# Shaping a minibinder for a molybdenum-binding protein

The target is a molybdenum-binding protein from Desulfomonile tiedjei, or possibly one domain of it. Its site is a mostly helical surface with both hydrophobic and charged side chains.

Target sequence: MVLRVRSKIWIENDKGQLVIGTGRLRILQTILETGSINKAAQKLKQPFRAVWGKIKATEERCGFKIVERTSEGSKLTREGLELLWTYTRLRNRCEKFTDTQFSDLFGTSATTQDPKDTAEH

Starting binder, 65 residues in three helices: EEEEEEEENERLMKYSIKYFVDFYKSSGKTSKKKLKSELKMLFKLFEDFGVSKKELLKMLKKAMQ

The two are predicted to dock like this:
């Protein structure tokens, strides 16, 4: 039997409200992919109003705009891109630390390393 | 799951390079200090993804052509 560790991280504001976690990350990532909130909602199989509402909630909770309109659809603001950068960096670092701790505490043969190592993209 | 995170990271890197190139091309309206700050953040992001400074510079050079 081979064991694996997984971890999940979300960021809250000082009122304990969700700003960004895996769900909001998927929304922002799908906007990056599609260039449109409407197309992102379709791909996520969520109503447009639900996706739009989640974006607006995050903006209210963090105090800055994260998505802006373009002539072709939507894109991240600089602040939104920085939020995405910072969250992704935090997640990567925490996952790496958790994997190392799991390996140390449960033995070396129970490694949690992804079959796809951290090779370049 | 793990493959999804890999795709997310790749997409973010591709988008970030395009963002920086567009930012650089509009640099006539942007201070040299701000341009250096943006580049520094890009290096930090790519380092966390296991991409060396040398590799990132090659990617930026190609994207600017």
């Amino acid at each position: 039997m081979v064991l694996r560790v997984r971890s999940k991280i979300w960021i809250e504001n000082d009122k304990g409200q969700l700003v960004i976690g895996t769900g909001r990350l998927r929304i922002l990532q799908t906007i990056l992919e599609t260039g449109s909130i409407n197309k992102a909602a379709q791909k996520l199989k969520q109503p447009f109003r639900a996706v739009w509402g989640k974006i607006k909630a995050t903006e209210e909770r963090c105090g800055f705009k994260i998505v802006e309109r373009t002539s072709e659809g939507s894109k991240l603001t600089r602040e939104g891109l920085e939020l995405l950068w910072t969250y992704t960096r935090l997640r990567n670092r925490c996952e790496k630390f958790t994997d190392t701790q799991f390996s140390d505490l449960f033995g070396t043969s129970a490694t949690t390393q992804d079959p796809k190592d951290t090779a370049e993209h | 799951e793990e493959e999804e995170e890999e795709e997310e990271n790749e997409r973010l890197m591709k988008y970030s390079i395009k963002y920086f190139v567009d930012f650089y091309k509009s640099s006539g309206k942007t201070s040299k200090k701000k341009l250096k700050s943006e580049l520094k953040m890009l290096f930090k992001l790519f380092e966390d993804f296991g991409v060396s400074k040398k590799e990132l510079l090659k990617m930026l050079k190609k994207a600017m052509q």

All structures and outcomes here are computed predictions rather than measurements, so real binding may differ. Each round makes replacements in the template, meaning the best binder so far, and they carry forward only if the variant becomes the new template.

## The binder's helices and the target's arginines

Q: Is the round 1 variant, with E3N, Y15Q and E55P, worth synthesizing for tighter binding?

A: No, it is predicted to bind far worse. In helix 1, binder Y15 rests against target L32 and L81, while E3 and E55 make no steady contact. The variant has no reliable placement. A polar glutamine beside those leucines could be responsible, as could a proline disrupting helix 3.

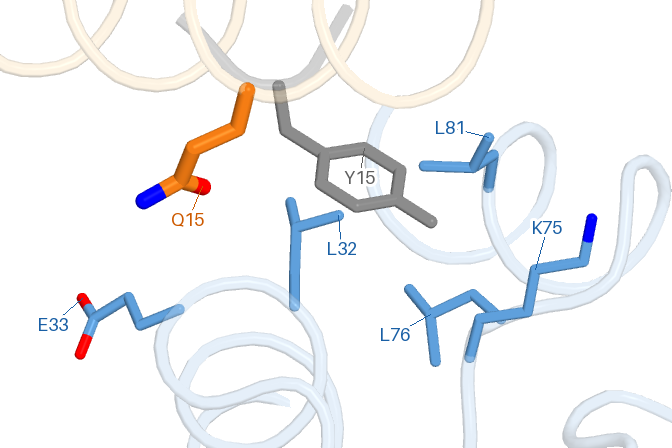
Y15Q near target L32, E33 and L81, with the old side chain gray, the new one orange and target residues blue. Each close-up shows one of several predicted models, with close polar atoms joined by dashes; the description keeps to bonds found in a majority of the models.

Q: Could Y19F, E38W and E55A weaken the interaction in round 2?

A: Unlikely; predicted binding stays similar, and the template is kept. Binder position 19 loses its hydrogen bond to target R78, and position 38 its salt bridge. Instead, F19 lies against target L32, K75 and L81, and W38 against R78 and L81, so packing may offset the lost polar contacts.

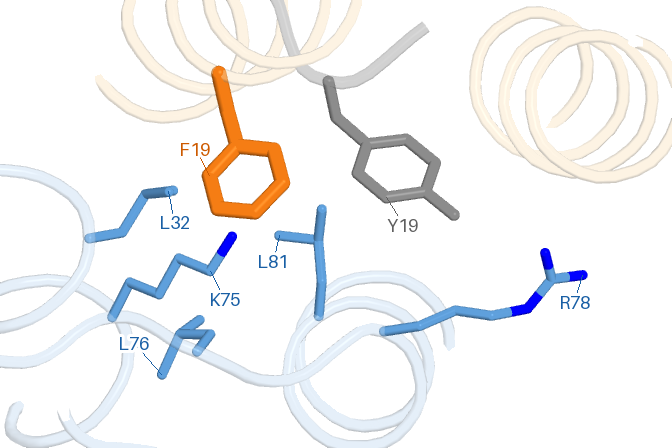
Y19F among target L32, K75, R78 and L81.

Q: How do E3Y and D48Y affect the thermodynamic favourability of binding in round 3?

A: It is predicted to fall sharply. Binder E3 has no steady partner, but D48 in helix 2 forms salt bridges with target R89 and R93. Tyrosine cannot replace that charge, which may explain why no convincing complex emerges.

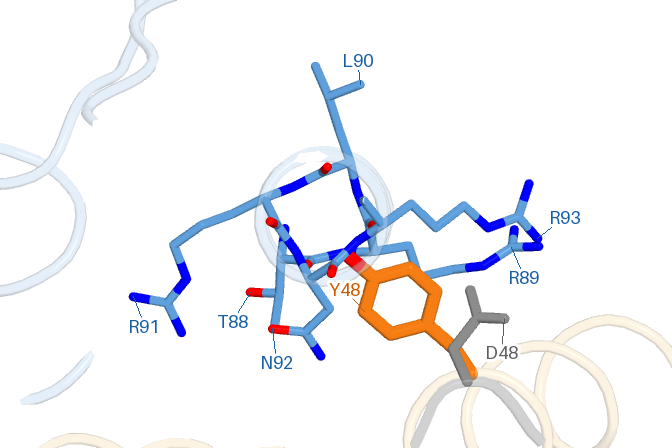
D48Y, laid onto the earlier pose, near target R89, N92 and R93.

Q: Would E5F and E10R count as affinity-maturing in round 4?

A: No, computed affinity stays flat, and neither is kept. Binder F5 touches target R91 and E95, giving up a salt bridge to the former but removing a like charge near the latter. These effects may cancel. Position 10 stays out of contact.

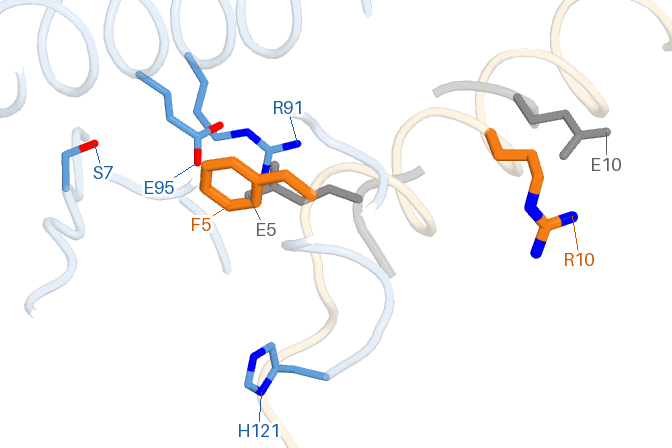
E5F and E10R, with target R91 and E95.

Q: Do E6T, Y15I and E38W weaken or strengthen binding in round 5?

A: They greatly weaken predicted binding, leaving the pose uncertain. E38W is tolerated in round 2, so suspicion falls on Y15I, facing target L32 and L81, or on the non-contacting E6T. Both introduce beta-branched side chains, which can fit helices awkwardly.

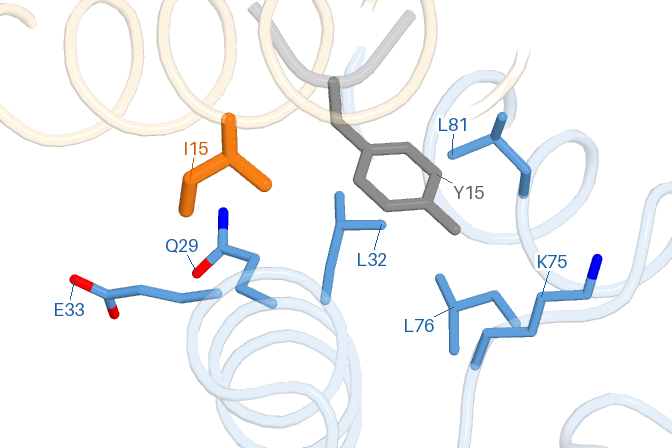
Y15I near target L32, E33 and L81.

Q: Is round 6, with E38L and D48Q, worth making for tighter binding?

A: No, it is expected to bind much worse, with no dependable pose. The replacements remove the acids that pair with target R78, R89 and R93. Alongside round 3, this suggests that binder D48's charge matters, though neither round isolates it.

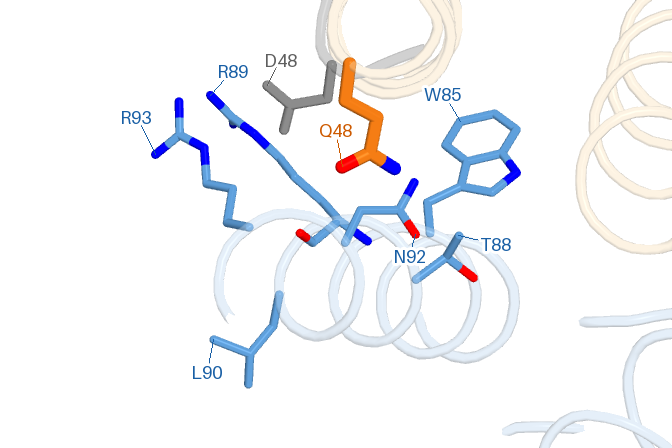
D48Q near target R89, N92 and R93.

Q: Could M13L, E38L and L57M weaken the interaction in round 7?

A: Unlikely; they are predicted to strengthen it greatly, and this becomes the template. Binder L38 gives up the salt bridge to target R78 but still touches it and now reaches W85. Binder L42 also meets target W85, while positions 13 and 57 make no steady contact.

Better covering of the tryptophan may explain the gain, although changes within the binder could contribute. Since round 6 also contains E38L, D48Q looks the likelier problem there.

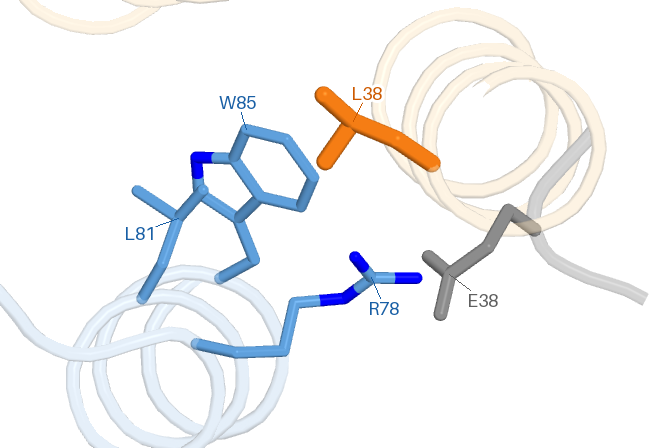
E38L beside target R78, L81 and W85.

## Around target W85 and the binder's N-terminal end

Q: What do E8T, M41W and L45D do to the favourability of binding in round 8?

A: It drops steeply in the prediction, and the binder finds no clear position. In the template, E8 pairs with target R91, M41 touches target E82 and W85, and L45 covers target W85 and R89. An aspartate against the tryptophan is plausibly costly, and added bulk at 41 may crowd it.

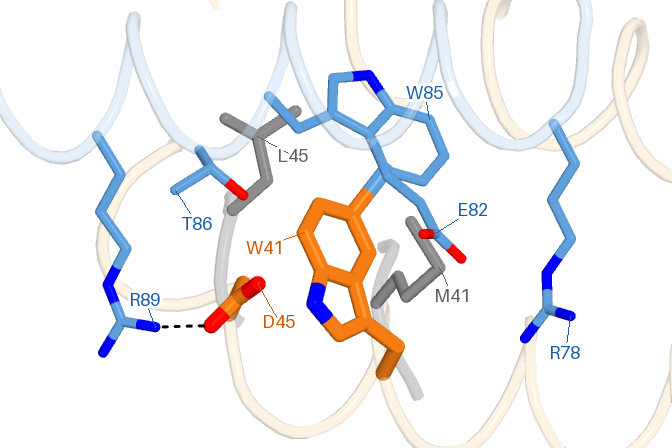
M41W and L45D around target E82, W85 and R89.

Q: Would L12M, M41Y and L42R mature affinity in round 9?

A: No, they severely erode predicted affinity. Binder L12 nestles against target Q29, L84 and T88, while binder M41 and L42 flank target W85. Burying an arginine there could be the trouble, but the variant gives no trustworthy contacts to check.

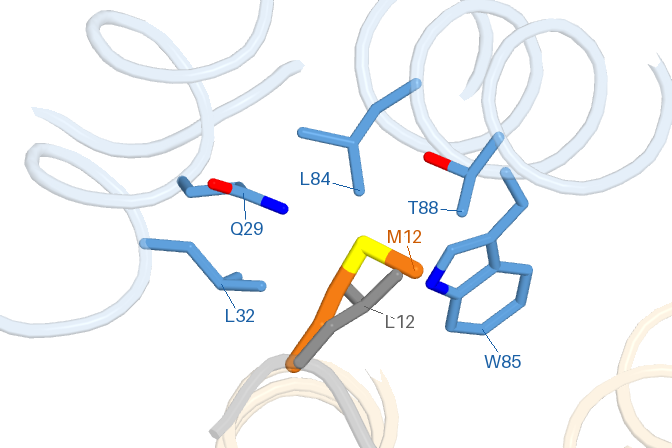
L12M near target Q29, L84, W85 and T88.

Q: Do L38Y, L45K and F49I strengthen or weaken binding in round 10?

A: They weaken modelled binding drastically, with no settled pose. Binder L38 and L45 both touch target W85, and F49 meets target T88 and N92. Adding bulk and charge along this face of helix 2 probably spoils its fit.

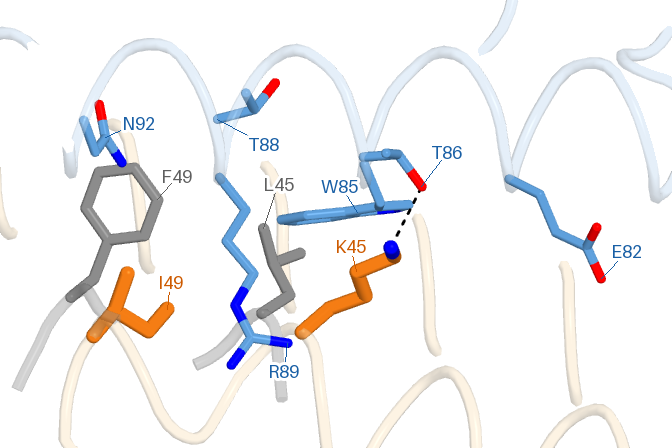
L45K and F49I near target W85, T88, R89 and N92.

Q: For tighter binding, do E1G, E5K and E8N merit synthesis in round 11?

A: Probably not; predicted binding looks unchanged, so the template stands. Binder K5 switches its salt bridge from target R91 to E95. Binder N8 loses its pairing with target R91 but keeps a backbone hydrogen bond to Q29, and position 1 stays free. This edge seems tolerant.

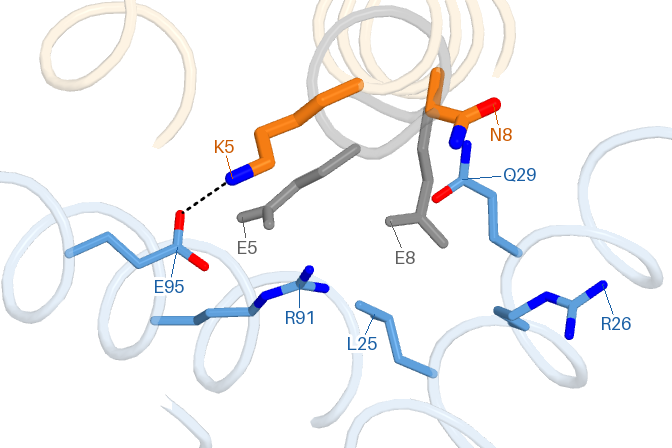
E5K and E8N near target Q29, R91 and E95.

Q: Could R11H, Y19L and L42Y weaken the interaction in round 12?

A: Yes, a large loss is predicted, and the placement becomes unreliable. In the template, R11 pairs with target E33, Y19 lies on target L32 and L81, and L42 meets target W85. Lost charge, reduced reach or crowding could each contribute.

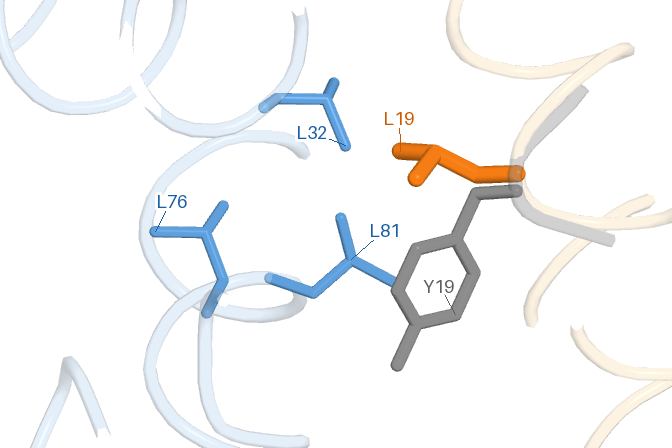
Y19L, laid onto the earlier pose, near target L32, L76 and L81.

Q: How does binding favourability respond to E2S and L45D in round 13?

A: It is computed to fall a long way, with no well-defined complex. Binder E2 only grazes target R6, whereas L45 sits against target W85 and R89. As in rounds 8 and 10, a charge at 45 accompanies a large loss, suggesting that this position needs a hydrophobic side chain.

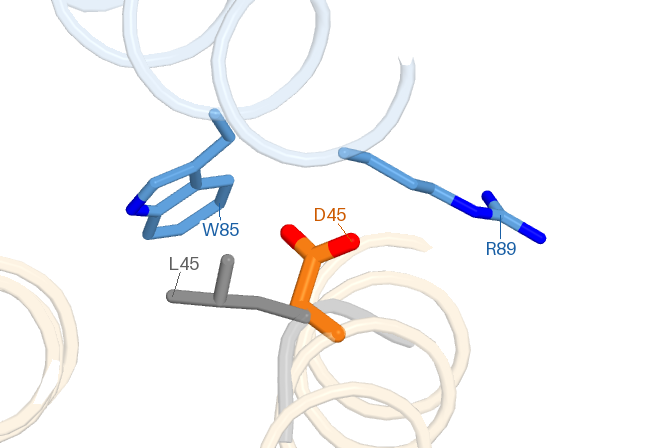
L45D beside target W85 and R89.

Q: Are E8K, L38W and M41I affinity-maturing in round 14?

A: No, expected affinity is far lower, and the pose is unresolved. Binder K8 puts a positive charge where glutamate pairs with target R91. The other replacements reshape side chains touching target W85, so repulsion and poor fit are both possible.

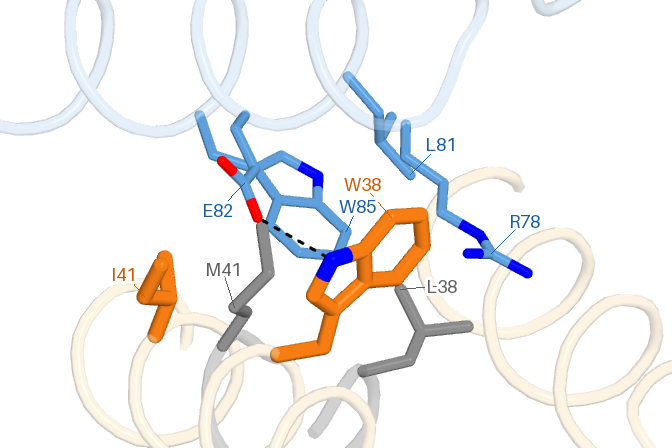
L38W and M41I near target R78, E82 and W85.

Q: Do E2Q and E5K weaken or strengthen binding in round 15?

A: Neither; predicted binding is steady, and the template remains. Binder position 2 loses its faint touch on target R6, and K5 again pairs with target E95 instead of R91. Either charge at 5 apparently finds a partner.

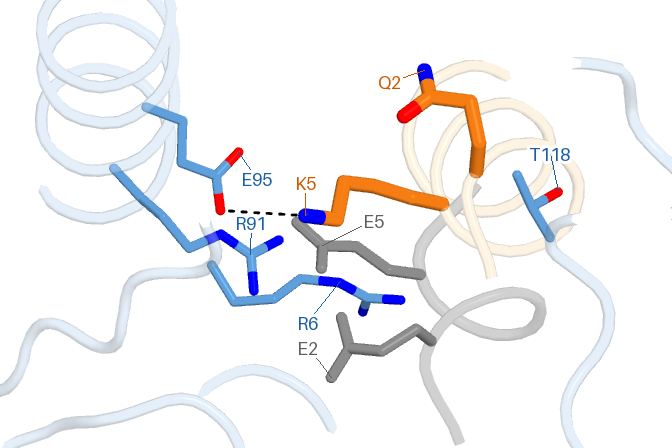
E5K and E2Q, with target R6, R91 and E95.

## The borders of the hydrophobic patch

Q: Is the round 16 variant, with K34E and M41K, worth synthesizing for tighter binding?

A: Yes, it is predicted to bind better and becomes the template. Binder K34 only brushes target R78, whereas E34 makes a backbone hydrogen bond to it. Binder K41 keeps methionine's contacts with target E82 and W85 and adds a salt bridge to E82.

Lysine probably suits this border because its carbon chain can cover the ring while its charged tip reaches the acid. Either replacement could supply the gain.

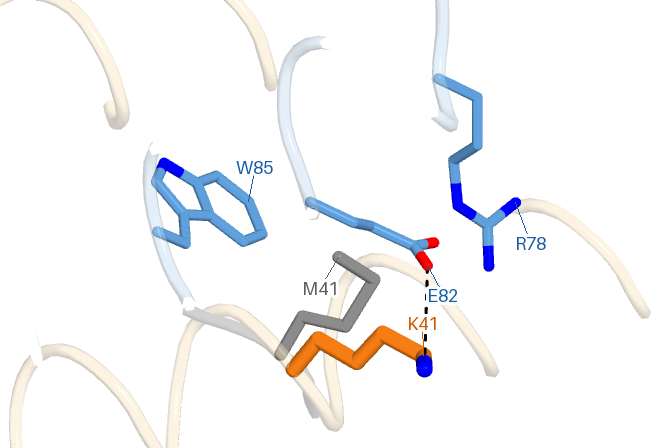
M41K beside target R78, E82 and W85.

Q: Could Y15A, F20V and F49L weaken the interaction in round 17?

A: Unlikely; predicted binding strengthens, making this the template. Binder A15 still touches target L32 and E33, and L49 still meets target T88 and N92. Binder V20 gains a contact with target W85, and E34 now forms a salt bridge with target R78.

Smaller side chains may let the helices settle closer. Position 15 evidently needs no aromatic ring in this setting, so losing the ring may not explain rounds 1 and 5.

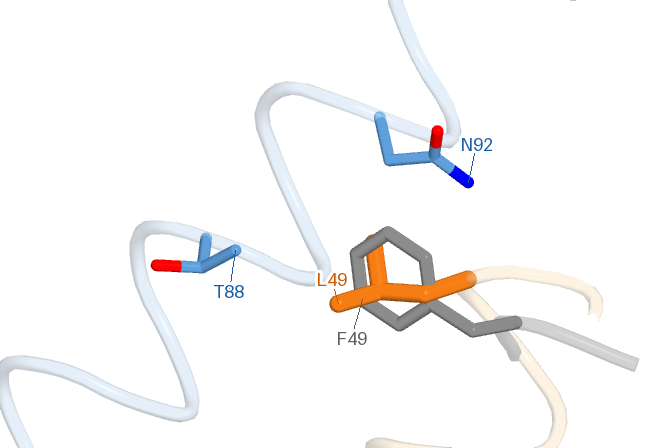
F49L beside target T88 and N92.

## The whole interface

The best design overall comes from round 17 and is predicted to bind far better than the start, with a confidently modelled interface. It carries M13L, Y15A, F20V, K34E, E38L, M41K, F49L and L57M.

Final sequence: EEEEEEEENERLLKASIKYVVDFYKSSGKTSKKELKSLLKKLFKLFEDLGVSKKELMKMLKKAMQ

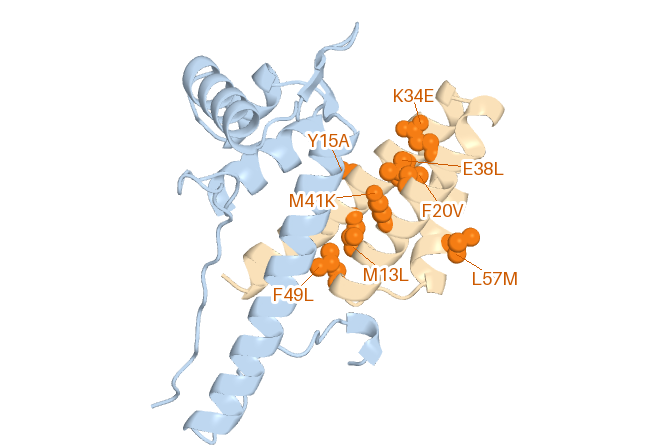
The final complex, with the target pale blue, the binder pale orange and side chains that differ from the start as orange spheres.

Because replacements come in groups, the preferences of single positions are inferences. The predictions favour a mostly aliphatic cover over target W85, made by binder V20, L38, L42 and L45, with a hydrogen bond from S16. Binder L12, A15, Y19 and L49 extend the packing across target L32, L81, L84 and T88.

Around that core, they favour complementary charges: binder E34 with target R78, binder K41 with target E82, binder R11 with target E33, and binder D48 with target R89 and R93. Binder position 5 accepts an acid, a base or an aromatic ring.

The predictions argue most consistently against putting a charge at binder position 45 or removing the acid at 48. More tentatively, they discourage aromatic or beta-branched residues at 41, arginine or tyrosine at 42, and glutamine or isoleucine at 15.